Engineer: This site mixes charged side chains with exposed nonpolar ones, so a binder has to displace water without leaving charges stranded. The target is a Sel1 repeat family protein from an unclassified Streptomyces, possibly just one domain of it.

The target sequence: MKKDPREALRLFQGSASAGDATAQFNLAGMYLRGIGVKESRGEALGLLRKASEGGLDAASRLLGEMNMEEGDLAEARRCFELAVSQGSYRALMHLGKMYRDGVGGNVDRVRALMCFLKLLDIDNGDGFHEAHDLVWDMTDDEIREGAQLAGRRQEGEVLVDNKKRGKR

The starting three-helix minibinder: MDEEAQEFLEEFEKAQDKYRKAPRKIFKQLIEVTGSDDDEKFEELFEEFEEVYKSYKEIAEEIKEAIREILEEEDSEELEALLDEIN

Predicted complex (target, then binder):
């Protein structure tokens, strides 16, 4: 089947106007790349906000990334929080680092650890490495709380035990 | 899917299978020795996990670089999707 960018544009515009979050996200991508339309970051942002309000985690994550690029760090953190609440695993590393470093808000090591350990749900070992480094700045109770929030109590006990075996 | 994309998909799936299961096995062993007096075994297992994780990252980056080189000369929606997935 041959694809016509202007026909794809027309279809996405119709569905996006009707509130279809996936269509809004796809149309935003067309505006970011200038496909079938003149490139427009402003139009893309408007569509991404609508798709994000419609529950699409990919839109919330992309908004978070775009706000990071613009230096609006508080808004970026809120976007990543929303993306994670909508089921995004791809936003967890961004959000975890923001909680760890106090970017866009206060430092929250318990929630940083939760984010890093939750990456194990998709077998992402980067999360465990970040968790391993982070726990040296946390109490045992904080480690257990973060691990519980991630549904990773056993991994929390491994981290607590490893910390006890290392010298402080 | 062309032959090249299929080969990278198979290579990526082999790496995923090898290096996703290894961390899980190591975690099971770590849980078994958590709280024990066997400091040496615990430290050995914890270190092994970090090495397996480092190896997986290196292999994933090699695959991503190979895919990027092909995409410079060819269009492939399948390879672009795979490149996004490996992150």
């Amino acid at each position: 089947m041959k694809k016509d960018p202007r026909e794809a544009l027309r279809l996405f515009q119709g569905s996006a106007s009707a509130g279809d979050a996936t269509a809004q996200f796809n149309l935003a991508g067309m505006y970011l790349r200038g496909i079938g339309v003149k490139e427009s970051r402003g139009e893309a942002l408007g569509l991404l906000r609508k798709a994000s309000e419609g529950g699409l985690d990919a839109a919330s994550r992309l908004l978070g990334e775009m706000n990071m690029e613009e230096g609006d760090l508080a808004e970026a953190r809120r976007c990543f929080e929303l993306a994670v609440s909508q089921g995004s695993y791809r936003a967890l590393m961004h959000l975890g680092k923001m909680y760890r470093d106090g970017v866009g808000g206060n430092v929250d090591r318990v929630r940083a650890l939760m984010c890093f350990l939750k990456l194990l749900d998709i077998d992402n070992g980067d999360g465990f490495h970040e968790a391993h480094d982070l726990v040296w700045d946390m109490t045992d109770d904080e480690i257990r709380e973060g691990a519980q929030l991630a549904g990773r109590r056993q991994e929390g006990e491994v981290l607590v035990d490893n910390k006890k075996r290392g010298k402080r | 899917m062309d032959e090249e994309a299929q080969e990278f998909l198979e290579e990526f799936e082999k790496a995923q299978d090898k290096y996703r299961k290894a961390p899980r096995k190591i975690f099971k062993q770590l849980i078994e020795v958590t709280g024990s007096d066997d400091d040496e075994k615990f430290e050995e297992l914890f270190e092994e996990f970090e090495e397996v994780y480092k190896s997986y990252k290196e292999i994933a980056e090699e695959i991503k670089e190979a895919i990027r080189e092909i995409l410079e000369e060819e269009d492939s929606e399948e390879l672009e999707a795979l490149l996004d997935e490996i992150n």

Analyst: All the structures and binding outcomes here are computed, with nothing measured experimentally. Each mutant is compared with the template, the best design so far.

Engineer: The binder's Glu72, in a loop, and Ala81, in helix 3, make no lasting target contact. Is the effect of Glu72Gly/Ala81Asp on affinity positive, negative or null?

Analyst: Positive, as predicted, and this becomes the template. Asp81 only grazes target Arg90, but binder Glu77 gains a salt bridge to target Arg33, and binder Ile31 meets target Val158. The benefit may be indirect, and either edit could supply it.

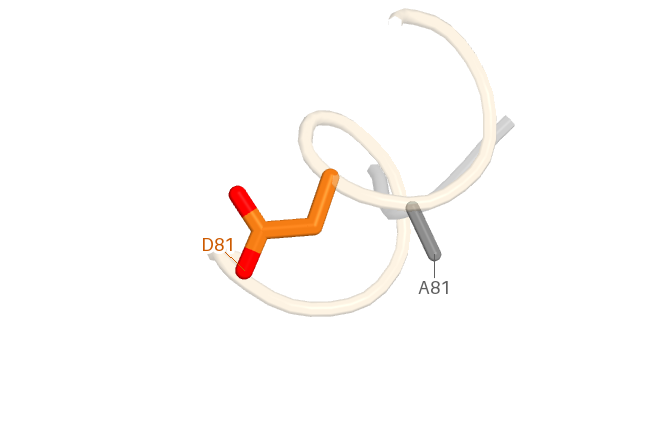
Ala81Asp, with the old side chain gray and the new orange; target residues, blue in close-ups, are too distant to appear. The close-ups each come from a single predicted structure, whose polar contacts are dashed; a bond that most other predictions lack is treated as absent in the text.

Engineer: Binder Leu30, in helix 1, rests against target Val158, and Glu77 makes that new salt bridge. Does Leu30Thr/Glu77His make the binder less effective?

Analyst: Yes, far less in the prediction, with no reliable bound arrangement. Shrinking a nonpolar contact and removing a charge could both contribute.

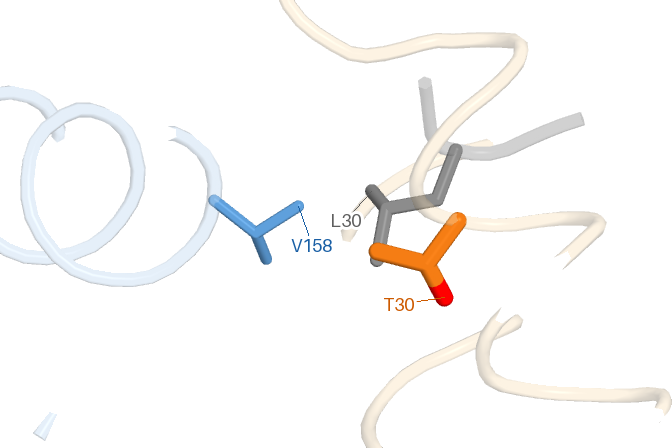
Leu30Thr beside target Val158.

Engineer: In helix 1, binder Phe27 lies against target Gln154, Glu155 and Val158, while binder Val33 brushes target Asp161 and Arg165. Does Phe27Lys/Val33His weaken binding?

Analyst: Yes, predicted binding falls sharply, and no convincing complex forms. Lysine may be a poor substitute for a nonpolar ring, though His33 could also matter.

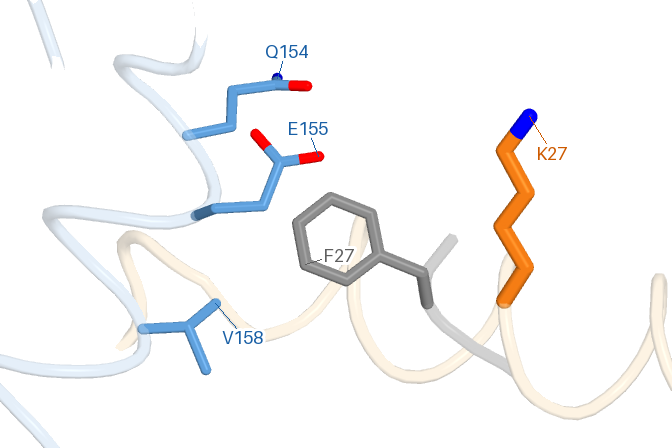
Phe27Lys with target Gln154, Glu155 and Val158.

Engineer: Next to Val33, the binder's loop residue Thr34 contacts target Asp161, and binder Asp81 skims target Arg90. With Val33Ile/Thr34Glu/Asp81Leu, would the binder hold more firmly?

Analyst: No, less firmly, as modelled. Glu34 sits against target Glu157 and Asp161, suggesting repulsion between acids. Leu81 makes no steady contact, the binder shifts, and its Glu50 loses a hydrogen bond to target His132.

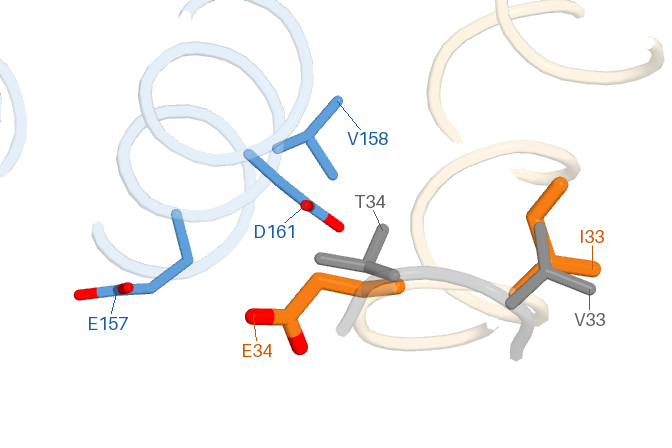
Thr34Glu and Val33Ile near target Glu157, Val158 and Asp161.

Engineer: Phe27Asn/Asp38Asn replaces the ring beside target Glu155 and a loop residue at the edge of target Arg165. Which way does affinity move?

Analyst: Steeply down, by prediction, leaving the binder's placement uncertain. Small, polar asparagine probably cannot replace the ring's packing, but the edits are not separated.

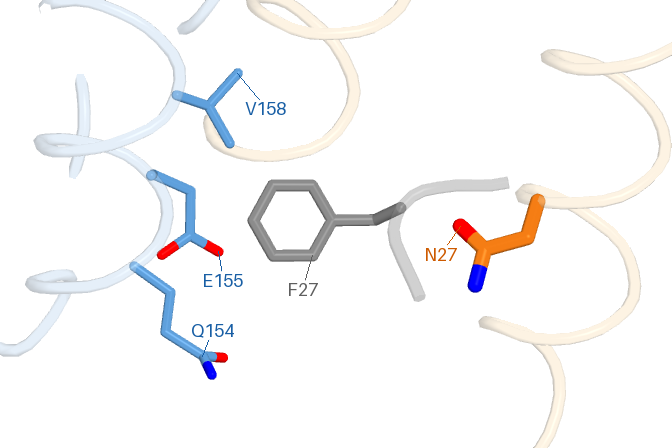
Phe27Asn with target Gln154, Glu155 and Val158.

Engineer: The backbone of binder Gly35, in a loop, hydrogen bonds to target Asp161, and binder Asp39, in helix 2, pairs with target Arg165. Does Gly35Ala/Asp39Ser render the binder less effective?

Analyst: Yes, it is predicted to be much less effective, with no dependable docking. Serine lacks the charge for that salt bridge, and alanine may restrict the loop's shape.

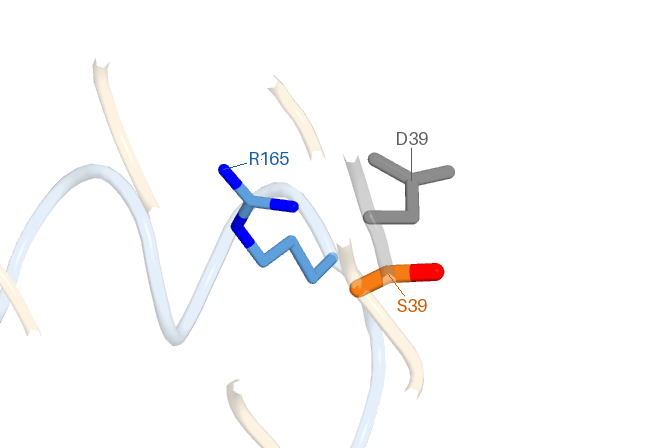
Asp39Ser beside target Arg165.

Engineer: Binder Thr34 touches target Asp161, whereas binder Ile70, in helix 2, and Asp75, in a loop, have no steady target partner. Does Thr34Ser/Ile70Ala/Asp75Tyr weaken binding?

Analyst: Yes, greatly, according to the prediction, which finds no trustworthy complex. The contacts hardly explain it; losing isoleucine might loosen the binder's own fold.

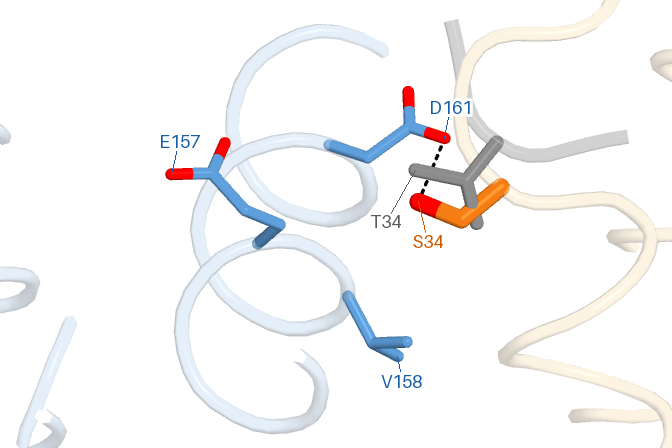
Thr34Ser near target Glu157, Val158 and Asp161.

Engineer: Binder Phe46, in helix 2, nestles among target Phe128, His132, Val158, Leu159 and Asn162. Binder Asp84, in helix 3, meets target Arg90. Would Phe46Val/Asp84Asn give a firmer hold?

Analyst: No, the predicted hold is far weaker and the placement unresolved. Valine is probably too short to fill the ring's space, and neutralizing an acid beside arginine may add to the loss.

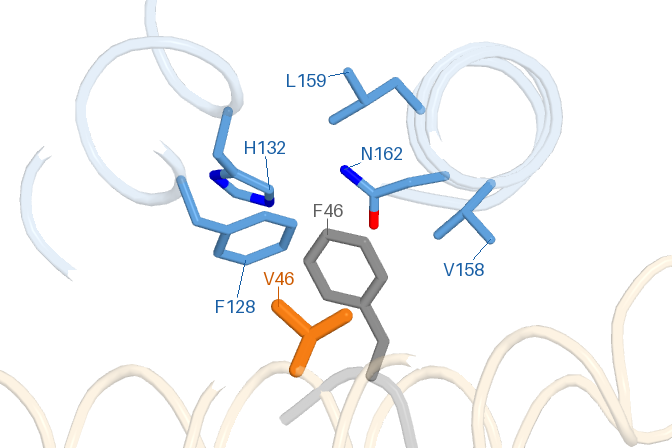
Phe46Val among target Phe128, His132, Val158, Leu159 and Asn162.

Engineer: In helix 2, binder Glu50 touches target Phe128 and His129 and hydrogen bonds to His132. Binder Tyr53 covers target Leu120 and Gly125. Is the effect of Glu50Gln/Tyr53Phe positive, negative or null?

Analyst: Strongly negative in the prediction, with no credible bound structure. Both edits roughly preserve shape, so the charge, the hydroxyl or both may matter.

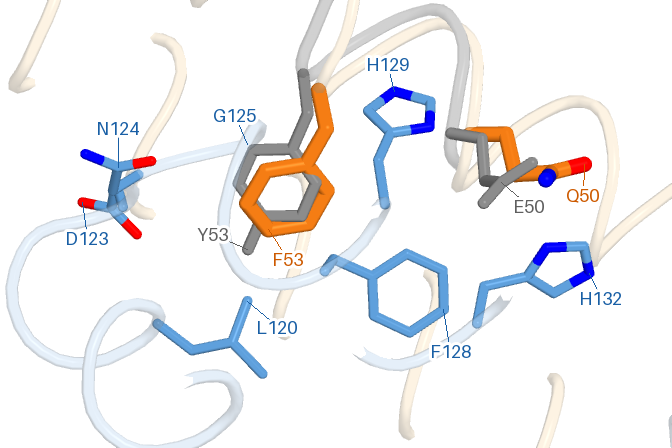
Tyr53Phe and Glu50Gln with target Leu120, Gly125, Phe128, His129 and His132.

Engineer: Phe27Leu/Glu50Asn changes the ring against target Glu155 and the acid bonded to target His132. Is the binder less effective?

Analyst: Yes, it is expected to be. Leu27 contacts target Leu120, Phe128 and Glu155, while Asn50 bonds to target His129 instead of His132. Asparagine's shorter reach may be costly, though leucine could share the blame.

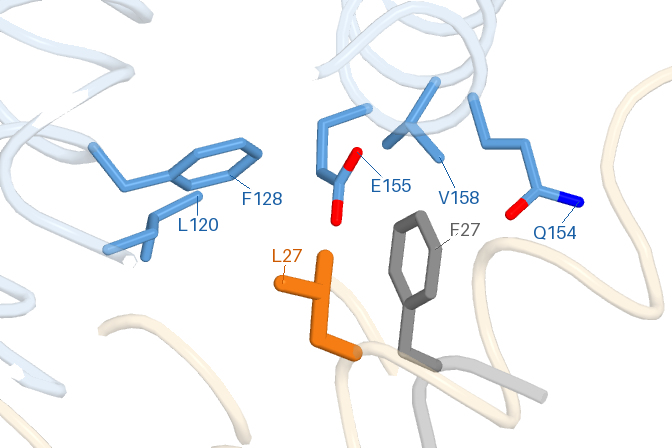
Phe27Leu among target Leu120, Phe128, Gln154, Glu155 and Val158.

Engineer: Binder Arg20, in helix 1, just reaches target Asp123, and binder Asp39 pairs with target Arg165. Does Arg20Tyr/Asp39Tyr weaken binding?

Analyst: Yes, severely, as computed, and no clear binding mode emerges. Losing the Asp39 salt bridge is again a plausible cause, again alongside another edit.

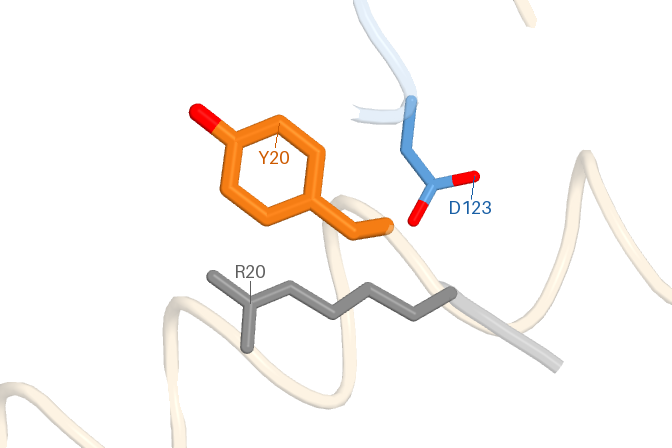
Arg20Tyr beside target Asp123.

Engineer: Neither binder Pro23, in helix 1, nor its loop residue Asp75 steadily touches the target. Would Pro23Val/Asp75Tyr hold on more firmly?

Analyst: Yes, far more firmly by prediction, making this the template. Val23 settles against target Gly125, and binder Tyr19 gains hydrogen bonds to the backbone of target Gly125 and Asp126. Tyr75 stays out of contact. Proline disrupts helical hydrogen bonding, so replacing it may help seat helix 1, although that edit is not isolated.

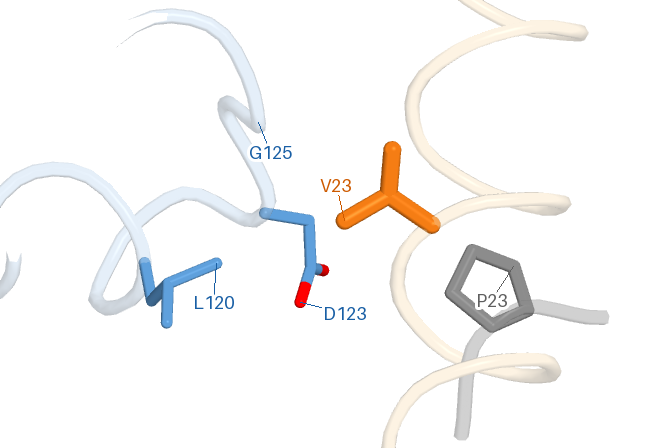
Pro23Val near target Leu120, Asp123 and Gly125.

Engineer: Along helix 2, binder Phe42 contacts target Val158, Asp161, Asn162 and Arg165. Binder Glu50 bonds to target His129 and His132, and binder Lys57 pairs with target Asp126. How does Phe42Tyr/Glu50Gln/Lys57Glu affect affinity?

Analyst: The predicted effect is negative. Tyr42 retains only target Arg165, Gln50 merely brushes target His129, and the charge reversal removes the salt bridge. Any of these losses could be responsible.

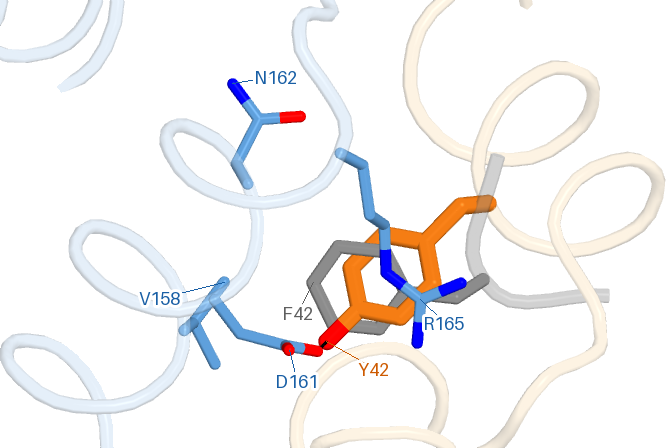
Phe42Tyr with target Val158, Asp161, Asn162 and Arg165.

Engineer: Glu50Asp/Lys54Tyr shortens the acid bonded to those histidines and replaces a helix 2 lysine with no steady target contact. Is the binder less effective?

Analyst: No, about equally effective as modelled, and the template stays. Asp50 loses the histidines, while Tyr54 leans on target His129, perhaps compensating.

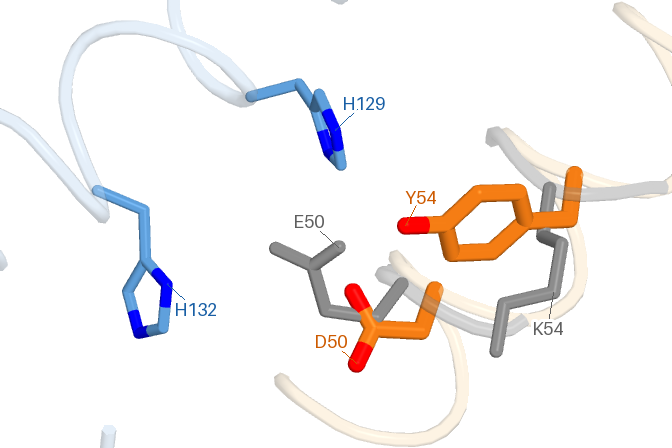
Glu50Asp and Lys54Tyr near target His129 and His132.

Engineer: Binder Arg24, in helix 1, forms a salt bridge with target Asp123, and binder Val33 grazes target Asp161 and Arg165. Does Arg24Asn/Val33Ala weaken binding?

Analyst: Yes, the predicted loss is large. Asn24 loses contact, the binder shifts, and its Tyr19 gives up the bonds to the target backbone. Binder Arg20 takes over the salt bridge and Ala33's backbone bonds to target Arg165, apparently without making up the difference. Arg24 may help position the helix.

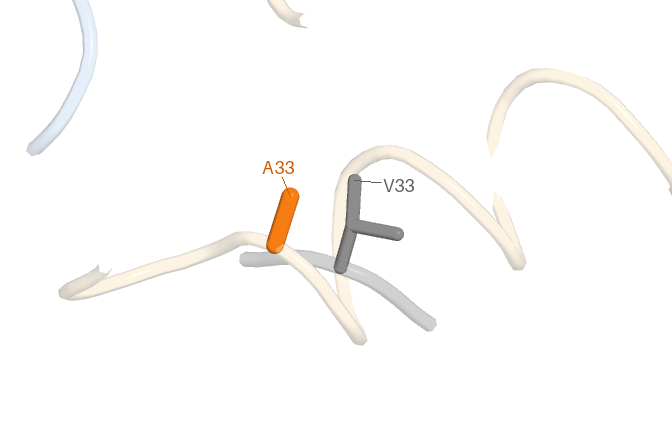
Val33Ala, with no target residue near enough to draw.

Engineer: Binder Phe27 now contacts target Leu120, Phe128 and Glu155. Binder Phe49, in helix 2, covers target Gly125, Phe128 and His129. Would Phe27Arg/Phe49Arg grip more firmly?

Analyst: No, less firmly, by prediction. Arg27 pairs with target Glu155 but approaches the target's positive Arg152. Arg49 touches target Phe128 and His132, while binder Phe46 loses target Phe128 and Val158. The added charges seem to disturb the nonpolar packing.

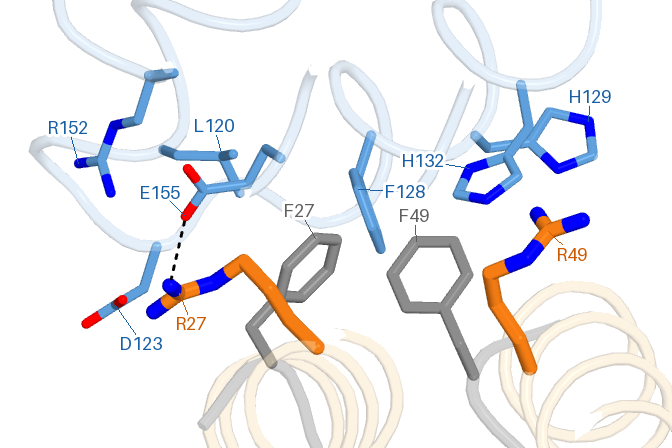
Phe27Arg and Phe49Arg with target Leu120, Phe128, His132, Arg152 and Glu155.

Engineer: Phe27Ile/Thr34Ser/Glu73Ile changes that same Phe27, the threonine now against target Glu157, Val158 and Asp161, and a loop residue without steady contact. Is the effect positive, negative or null?

Analyst: Positive in the prediction, so this becomes the template. Ile27 keeps target Phe128 and Glu155, Ser34 hydrogen bonds to target Asp161, and Ile73 stays clear. Binder Leu30 and Ile31 gain target Phe128 and Val158 respectively, so smaller side chains may let their neighbors settle in. No edit earns sole credit.

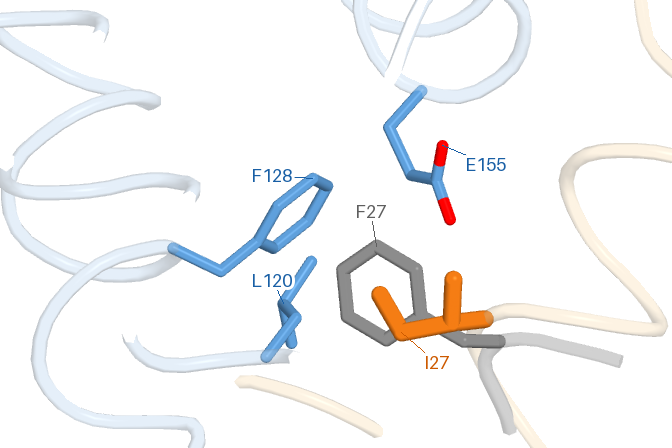
Phe27Ile beside target Leu120, Phe128 and Glu155.

Engineer: Binder Ile27, Phe46 and Phe49 all touch target Phe128. Does Ile27Asn/Phe46Lys/Phe49Lys make the binder less effective?

Analyst: Yes, far less, as computed, with no reliable complex. Surrounding that ring with polar and charged groups probably sacrifices hydrophobic burial.

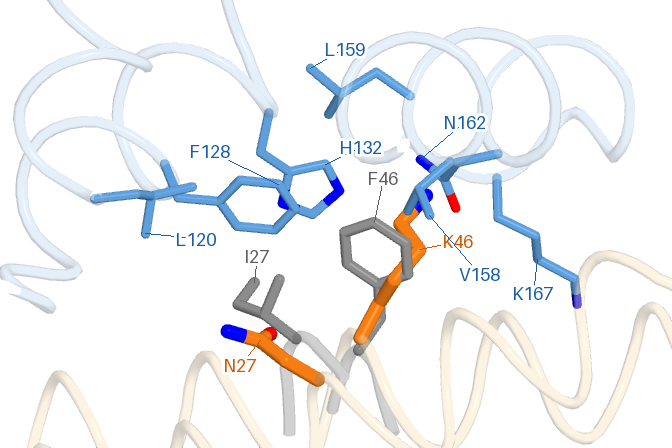
Phe46Lys and Ile27Asn with target Leu120, Phe128, His132, Val158 and Asn162.

Engineer: Which design comes out best?

Analyst: The one carrying Pro23Val/Phe27Ile/Thr34Ser/Glu72Gly/Glu73Ile/Asp75Tyr/Ala81Asp. It is predicted to bind far better than the start, with a confidently modelled interface.

Its sequence: MDEEAQEFLEEFEKAQDKYRKAVRKIIKQLIEVSGSDDDEKFEELFEEFEEVYKSYKEIAEEIKEAIREILGIEYSEELEDLLDEIN

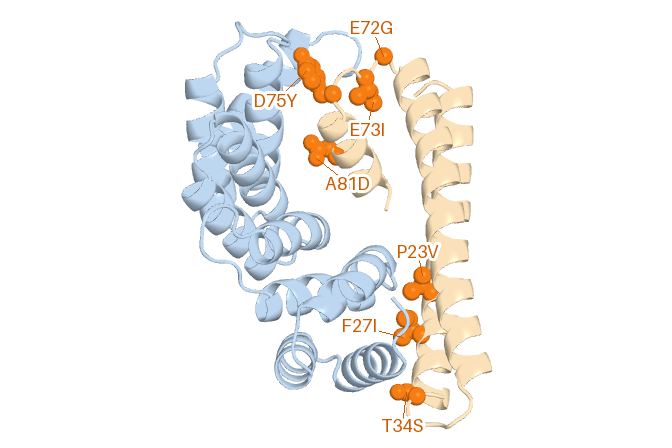
The final complex, with the target pale blue, the binder pale orange and the changed side chains as orange spheres.

Engineer: What does this target want from a binder?

Analyst: The predictions favor a nonpolar center over target Phe128 and Val158, built from the binder's aromatic Phe42, Phe46 and Phe49 and aliphatic Ile27, Leu30 and Ile31. Position 27 need not be aromatic. Near target Gly125, they favor binder Val23 for packing and Tyr19 for hydrogen bonds to the backbone.

Around that center, they favor matched polar partners. Binder Arg24 and Lys57 face target Asp123 and Asp126, binder Asp39 and Glu43 face target Arg165 and Lys167, and helix 3 acids meet target Arg33, Arg61 and Arg90. The binder's small Ser34 and Gly35 suit target Asp161. Its Glu50 reaches target His129 and His132, though Asp50 with Tyr54 fares similarly.

They disfavor charged or small polar residues in the center, an acid at binder position 34, and broken salt bridges. Every mutant combines edits, so these preferences for individual positions remain inferences.